Engineer: The target is acyl-ACP--UDP-N-acetylglucosamine O-acyltransferase from Verrucomicrobiota, possibly just one domain of it.

Target sequence: MIHPTAIIAAGAQIGTDVEIGPYAVIGAGAIVGEGSVIQPHVVLEGTVRIGKRNLVGCGSVLGGLPQDLAFNPETASGVDIGDRNVIREHCTIHRGTALASATEIGNDNFLMAGVHVGHNCRVANRVVIANNCLLGGHVQIDDGAFIGGGTTFHQFVHVGRLVMAQGSSGFGKDIPPFLLAAERNFVFGVNVLGLKRAGYSVAERQEIRRAFQLLYRSGLNTQQALAEAAASDLGPLGREFFEFVANARKRGIVRYRHPAAGGDDPGSRE

Starting nanobody, numbered sequentially along the chain: QVQLQESGGGLVQAGGSLRLSCAASGNNFSKDAFGWYRQAPGKEREFVAAINDRRSTYYADSVKGRFTISRDNAKNTVYLQMNSLKPEDTAVYYCASDNEKYWGQGTQVTVSS

In silico complex, binder last:
Amino acid sequence: MIHPTAIIAAGAQIGTDVEIGPYAVIGAGAIVGEGSVIQPHVVLEGTVRIGKRNLVGCGSVLGGLPQDLAFNPETASGVDIGDRNVIREHCTIHRGTALASATEIGNDNFLMAGVHVGHNCRVANRVVIANNCLLGGHVQIDDGAFIGGGTTFHQFVHVGRLVMAQGSSGFGKDIPPFLLAAERNFVFGVNVLGLKRAGYSVAERQEIRRAFQLLYRSGLNTQQALAEAAASDLGPLGREFFEFVANARKRGIVRYRHPAAGGDDPGSRE
Amino acid sequence: QVQLQESGGGLVQAGGSLRLSCAASGNNFSKDAFGWYRQAPGKEREFVAAINDRRSTYYADSVKGRFTISRDNAKNTVYLQMNSLKPEDTAVYYCASDNEKYWGQGTQVTVSS
């Protein structure tokens, strides 16, 4: 059902069983896949491709101009969104800065109200981004990460798979997979509860803990830890952990801070 | 040092078709994005179509549904298939790469009424 007050430009491609609410503005470059719901006052600006069975919450703006003063508004770039995402109210997702580039949101993600996704970000799959998080440009968030509300990421930060970031945190450095991150550029341990919920065995969680210990608690610097990891018979999870570390972006990786008494549970207040 | 060479332009009657080619050399073709632009005499250059390394495509509203951009990574070539041509499509067509850093010399397309 398409509300008669919605403004749908010629050229927009609207799939079957799409619902479009009052006063939505759907630009000519928009594609909205089957069964998706566009709530009232949503704006799809420029090239915005939305897959199947998404919810786009009231007042969200997708495809807006990058907040880069040098950006040429005539640049052909866009936003690509996969399937079964829930994007709540008043989110902003800006288009890419380079010719034919895009800000990318994968599948099965949950972006809560007020989230900002900067230009050229990549949000993978099954990611939760809670209220009012701010992603700078070119931020990458890998599968299954959970980002607590009010958390901010500097441009180019890479967040590894199954990271749990506590609310009201700030990150300018990469966060290796499987860890609990908080405050400003710290990790506190392994995301044990998240790994259990994702179905990882005791042996697999121990493999990750050994990788964490080698990187952060061995007395080795990062290069020494990488060399020791390469000489070890790590399982696939340990290899993933150290491949992430080896490929860390220019600003490096977050630091370890010993958690408060009670061990691995700073994330229990989600 | 990327070099781009357009070809395939010419004179065609309204309603007709042309296929433009852009051969690229001296770069990582498979990882680049490419665009087609056009400029009619006395007018500003305008965007026509673009394609990225994952073959996602972008089109100006004035050509959507009539033009198709594609790429052949084995031949390091980008194509623009232009169907249902109109006199207002008359222009010099340029290929560009690497966020408009490199440009070809252009190929003339003339659509007669």

Analyst: All structures here are computed models, and every binding outcome is predicted from them rather than measured.

Engineer: The first step is phenylalanine 34 to serine, in the binder's CDR1. Phe34 only grazes the target's Leu99. Does the variant hold on more tightly?

Analyst: Seemingly not; its predicted grip loosens. Ser34 makes no lasting contact. The binder's Tyr37 and Phe47 settle against Leu99, while its Ser56 loses a hydrogen bond to the target's Arg49. The ring may help support the binding surface.

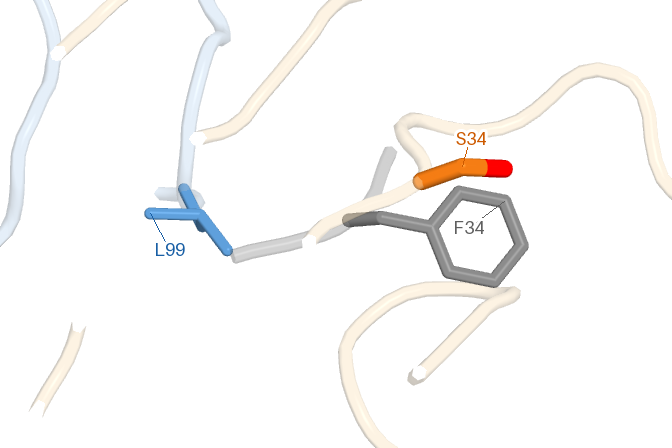
Phenylalanine 34 to serine near Leu99, with the old side chain gray, the new one orange and the target's residues blue. Only one of the repeated predictions is pictured each time, with dashes for its possible hydrogen bonds; the discussion ignores those that don't recur across predictions.

Engineer: In CDR3, Asn99 rests against the target's Ala98 and hydrogen-bonds to the backbone of its Leu99. Does asparagine 99 to tryptophan lose affinity?

Analyst: Yes, a great deal of predicted affinity is lost, and no reliable binding pose emerges. A bulky ring probably cannot replace a small amide so near the target's backbone.

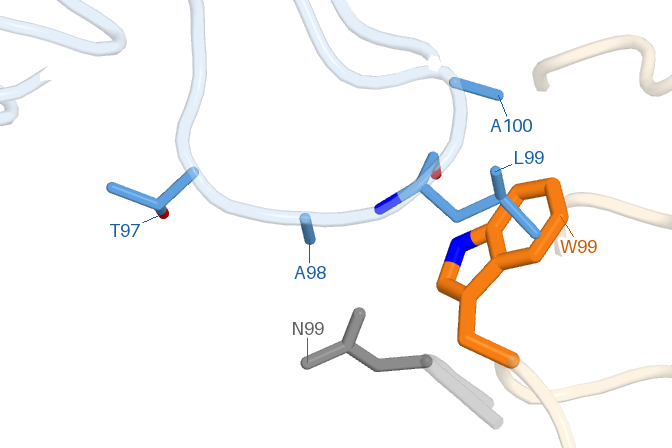
Asparagine 99 to tryptophan, with the target's Thr97, Ala98, Leu99 and Ala100.

Engineer: Tyr58, in CDR2, lies against the target's Thr47, Ala76, Ser77 and Ala100. Does tyrosine 58 to leucine leave binding better or worse than the incumbent's, our best so far?

Analyst: Far worse, by prediction, with no dependable placement on the target. A branched hydrocarbon may be a poor match for this partly polar patch.

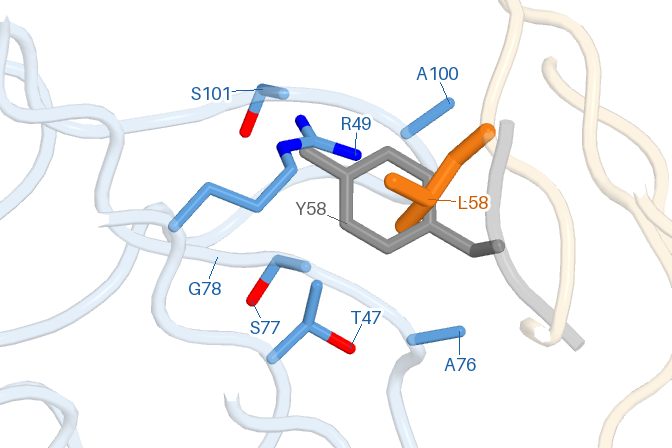
Tyrosine 58 to leucine, with the target's Thr47, Ala76, Ser77 and Ala100.

Engineer: Ser56, also in CDR2, hydrogen-bonds to the target's Arg49. Might serine 56 to proline be expected to bind more poorly?

Analyst: Yes, much poorer binding is expected, and the pose becomes uncertain. Proline cannot donate a hydrogen bond and restricts the backbone, which could distort the loop.

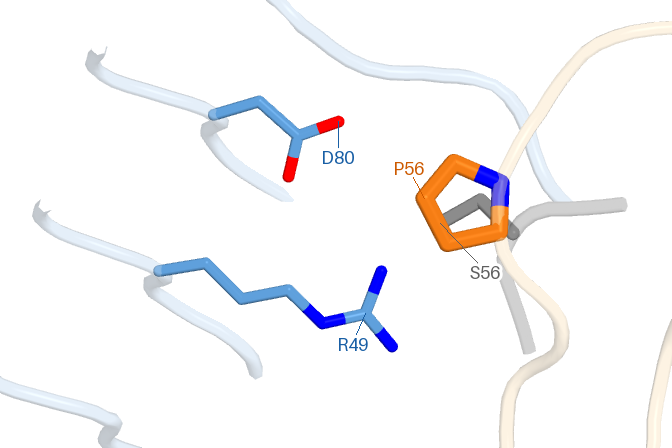
Serine 56 to proline, with the target's Arg49 and Asp80.

Engineer: CDR1's Ala33 brushes the target's Leu99 and Ala100. If the binder carried alanine 33 to tyrosine, would binding get stronger?

Analyst: No, it is predicted to weaken sharply instead. No convincing complex forms in the model, perhaps because a ring needs more room than alanine leaves.

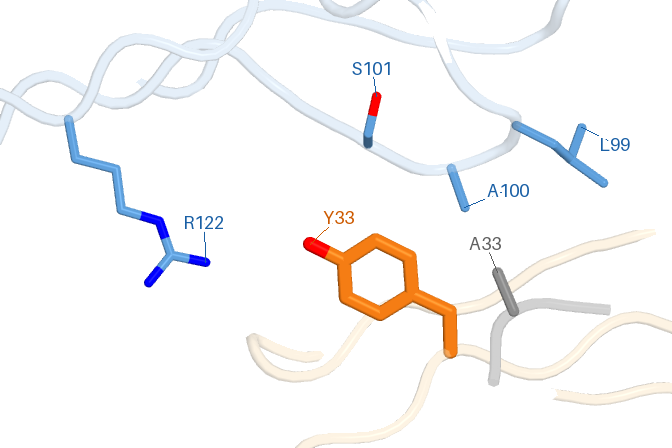
Alanine 33 to tyrosine, with the target's Leu99, Ala100, Ser101 and Arg122.

Engineer: Nearby, the binder's Gly35 scarcely reaches the target's Leu99. Does glycine 35 to methionine bind more tightly or more loosely than the incumbent?

Analyst: Much more loosely, the prediction says, and without a settled pose. Having no side chain, glycine may leave a space that Leu99 needs.

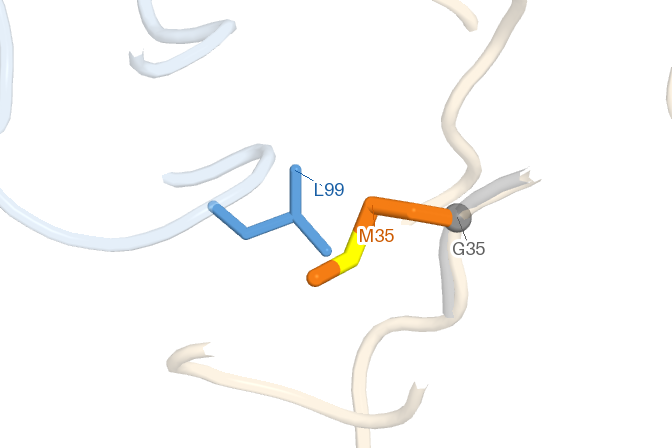
Glycine 35 to methionine, overlaid on the earlier design's pose beside the target's Leu99.

Engineer: Ile51, in CDR2, has only glancing contact with the target's Ala100. Does isoleucine 51 to proline hold on more tightly?

Analyst: Seemingly not; the modelled grip loosens drastically, leaving no trustworthy pose. So faint a contact doesn't explain that. Proline may disrupt the strand leading into the loop.

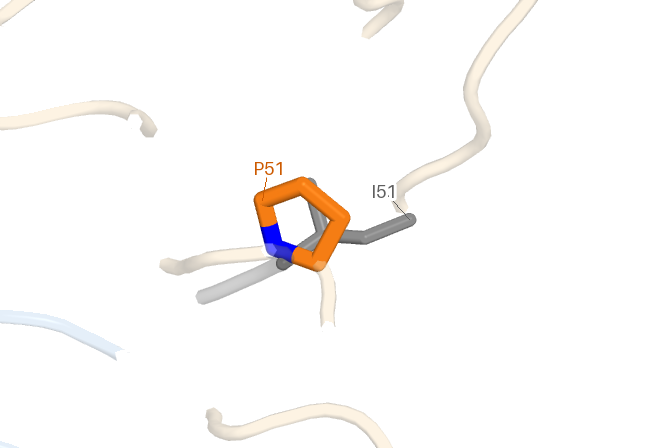
Isoleucine 51 to proline, with no target residue near enough to be drawn.

Engineer: Back to the binder's Gly35, at the edge of the target's Leu99. Does glycine 35 to valine lose affinity?

Analyst: Yes, predicted affinity drops. Val35 and the binder's Phe47 now press against Leu99, but its Ala50 loses that contact. In CDR2, Arg54 leans on the target's Glu104, and Ser56 switches its hydrogen bond from the target's Arg49 to Asp80. Even a modest side chain seems to nudge the binder out of place.

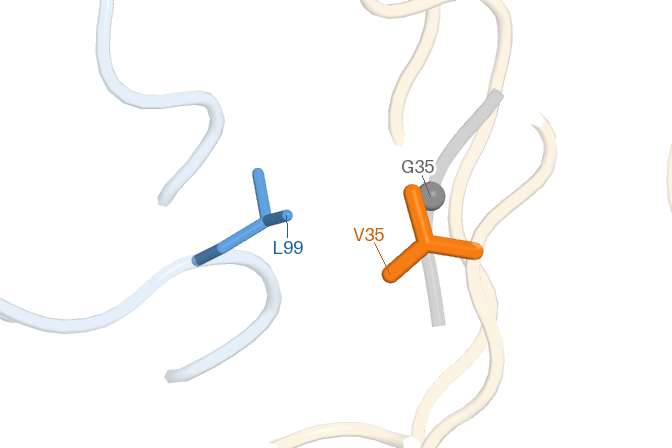
Glycine 35 to valine, with the target's Leu99.

Engineer: At that same spot bordering Leu99, does glycine 35 to leucine leave binding better or worse?

Analyst: Far worse in the prediction, with no credible pose. Both leucine and methionine fare worse than the shorter valine, which suggests crowding.

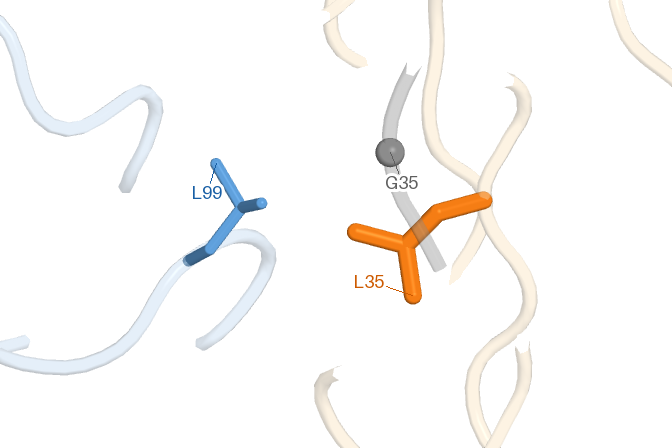
Glycine 35 to leucine, with the target's Leu99.

Engineer: The binder's Tyr58 still covers the target's Thr47, Ala76, Ser77 and Ala100. Might tyrosine 58 to histidine be expected to bind more poorly?

Analyst: Yes, far poorer binding is expected, and the model cannot place it reliably. A polar ring is apparently not enough, though the contacts don't reveal why. The starting design remains the incumbent.

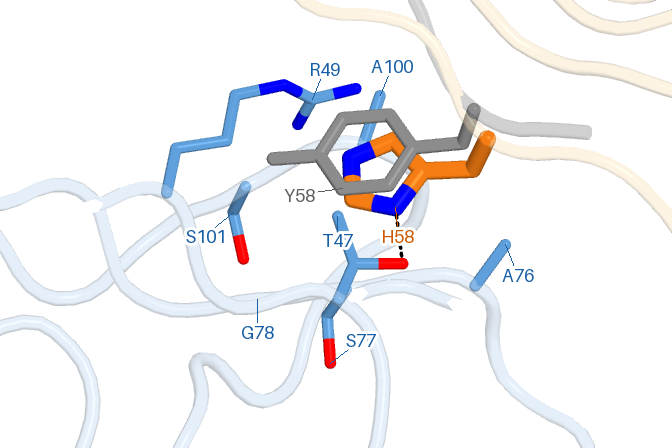
Tyrosine 58 to histidine, with the target's Thr47, Ala76, Ser77 and Ala100.

Engineer: The binder's Ser56 has its hydrogen bond to the target's Arg49. With serine 56 to arginine, would binding get stronger?

Analyst: Yes, it is predicted to get stronger, and this becomes the incumbent. Arg56 gives up that bond, forms salt bridges with the target's Asp80 and Glu104, and lies against Ala102 and Glu104. The binder's Ala33 now nestles against the target's Leu99, while its Tyr58 and Asp98 hydrogen-bond to the backbones of the target's Gly78 and Leu99, respectively. A long, positive side chain likely suits this acidic patch.

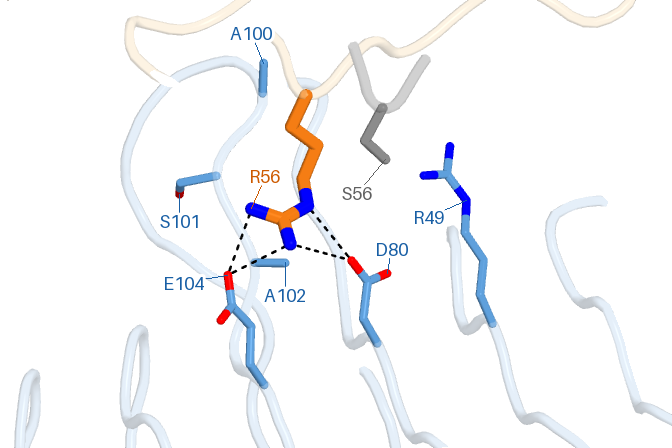
Serine 56 to arginine, with the target's Arg49, Asp80, Ala102 and Glu104.

Engineer: CDR2's Asn52 sits against the target's Ala100 and hydrogen-bonds to its backbone. Does asparagine 52 to leucine bind more tightly or more loosely than the new incumbent?

Analyst: Far more loosely, as modelled, and no clear pose results. Leucine is similar in size but cannot make that hydrogen bond, which probably matters.

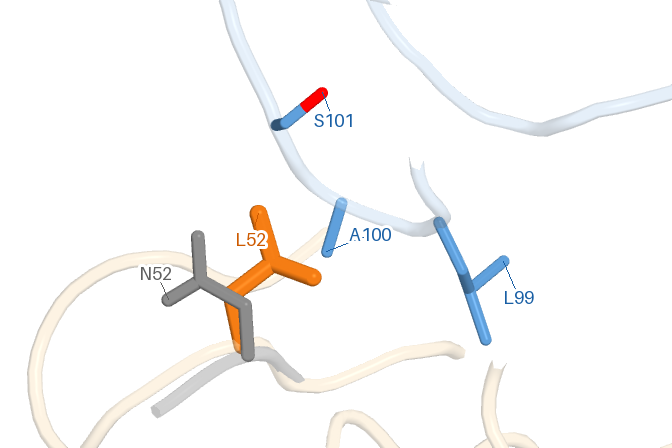
Asparagine 52 to leucine, overlaid on the earlier design's pose beside the target's Leu99, Ala100 and Ser101.

Engineer: Take the same Asn52, bonded to the target's Ala100 backbone. Does asparagine 52 to tryptophan hold on more tightly?

Analyst: Seemingly not; the predicted grip is much looser and the placement unreliable. Together with leucine, this suggests the site needs a compact polar group.

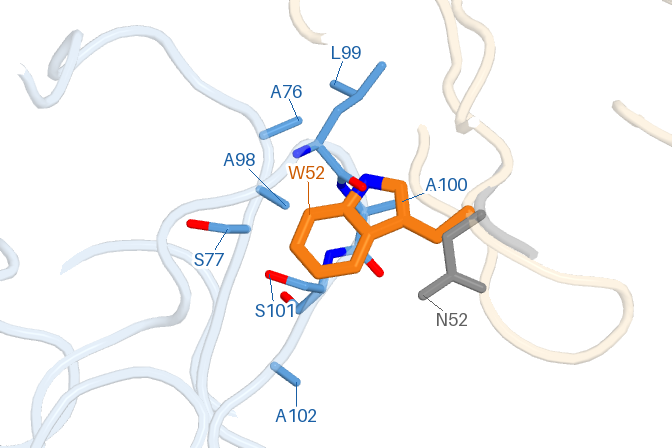
Asparagine 52 to tryptophan, overlaid on the earlier design's pose beside the target's Ala98, Leu99, Ala100 and Ser101.

Engineer: In the incumbent, Ala33 is tucked against the target's Leu99. Does alanine 33 to phenylalanine lose affinity?

Analyst: Yes, the predicted loss is large, with no well-defined pose. Phenylalanine lacks tyrosine's hydroxyl yet fares badly too, so bulk is the likely problem.

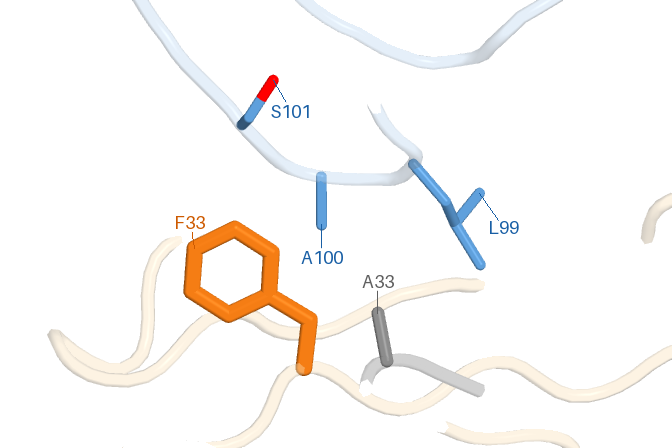
Alanine 33 to phenylalanine, with the target's Leu99, Ala100 and Ser101.

Engineer: The incumbent's Tyr58 contacts the target's Thr47, Ala76, Ser77, Gly78 and Ala100, and hydrogen-bonds to the backbones of Gly78 and Ser101. Does tyrosine 58 to asparagine leave binding better or worse?

Analyst: Better, by prediction, so the edit is kept. Asn58 hydrogen-bonds to Thr47 and rests on Ala76. The binder's Arg56 now lies against Ser101 and hydrogen-bonds to the backbones of Ala100 and Ser101. The small amide may suit Thr47 while making room for the arginine. Leucine and histidine were tried only with Ser56, so this gain could depend on Arg56.

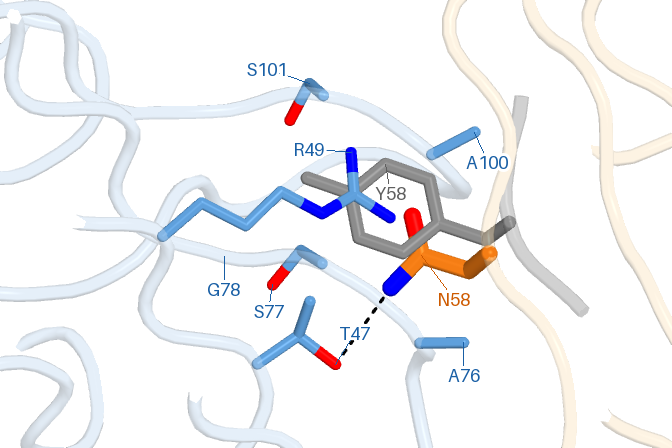
Tyrosine 58 to asparagine, with the target's Thr47, Ala76, Ala100 and Ser101.

Engineer: Which design is best overall?

Analyst: The one carrying serine 56 to arginine and tyrosine 58 to asparagine. It is predicted to bind far better than the start, with a confidently modelled interface.

Final sequence: QVQLQESGGGLVQAGGSLRLSCAASGNNFSKDAFGWYRQAPGKEREFVAAINDRRRTNYADSVKGRFTISRDNAKNTVYLQMNSLKPEDTAVYYCASDNEKYWGQGTQVTVSS

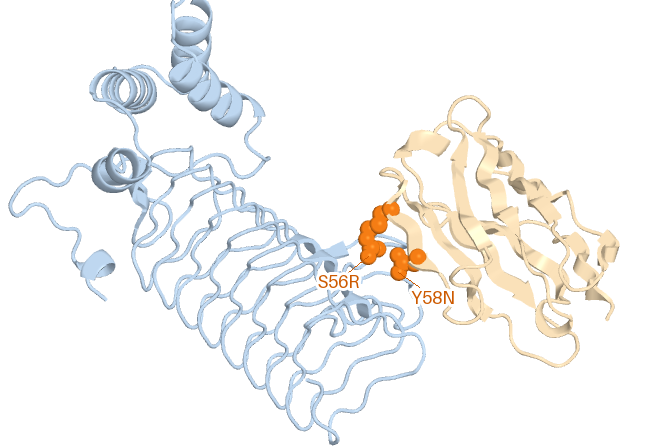
The whole final complex, with the target pale blue, the binder pale orange and the side chains that differ from the start as orange spheres.

Engineer: What does this target want from a binder?

Analyst: The predictions favor small residues around the target's Leu99: the binder's Ala33 and Ala50 for contact, and Gly35 apparently for room. They also favor compact polar groups facing the backbone of that loop, with Asn52 bonding to the target's Ala100 and Asp98 to its Leu99.

In CDR2, they favor positive side chains for the acidic patch. The final model pairs Arg54 with the target's Glu104 and Arg56 with its Asp80, despite the target's own Arg122 and Arg49 nearby. Thr57's backbone bonds to Arg49, and alongside Arg56, a small amide at 58 suits the target's Thr47. From the framework, Phe47 rests on the target's Ala76, Asp61 on its Ala28, and Lys64 bonds to the backbones of its Gly11 and Ala28.

The predictions disfavor aromatic rings at binder position 33, added bulk at 35, serine at 34, proline at 51 or 56, leucine or tryptophan at 52, and tryptophan at 99. At 58, they disfavor leucine and histidine, at least alongside Ser56.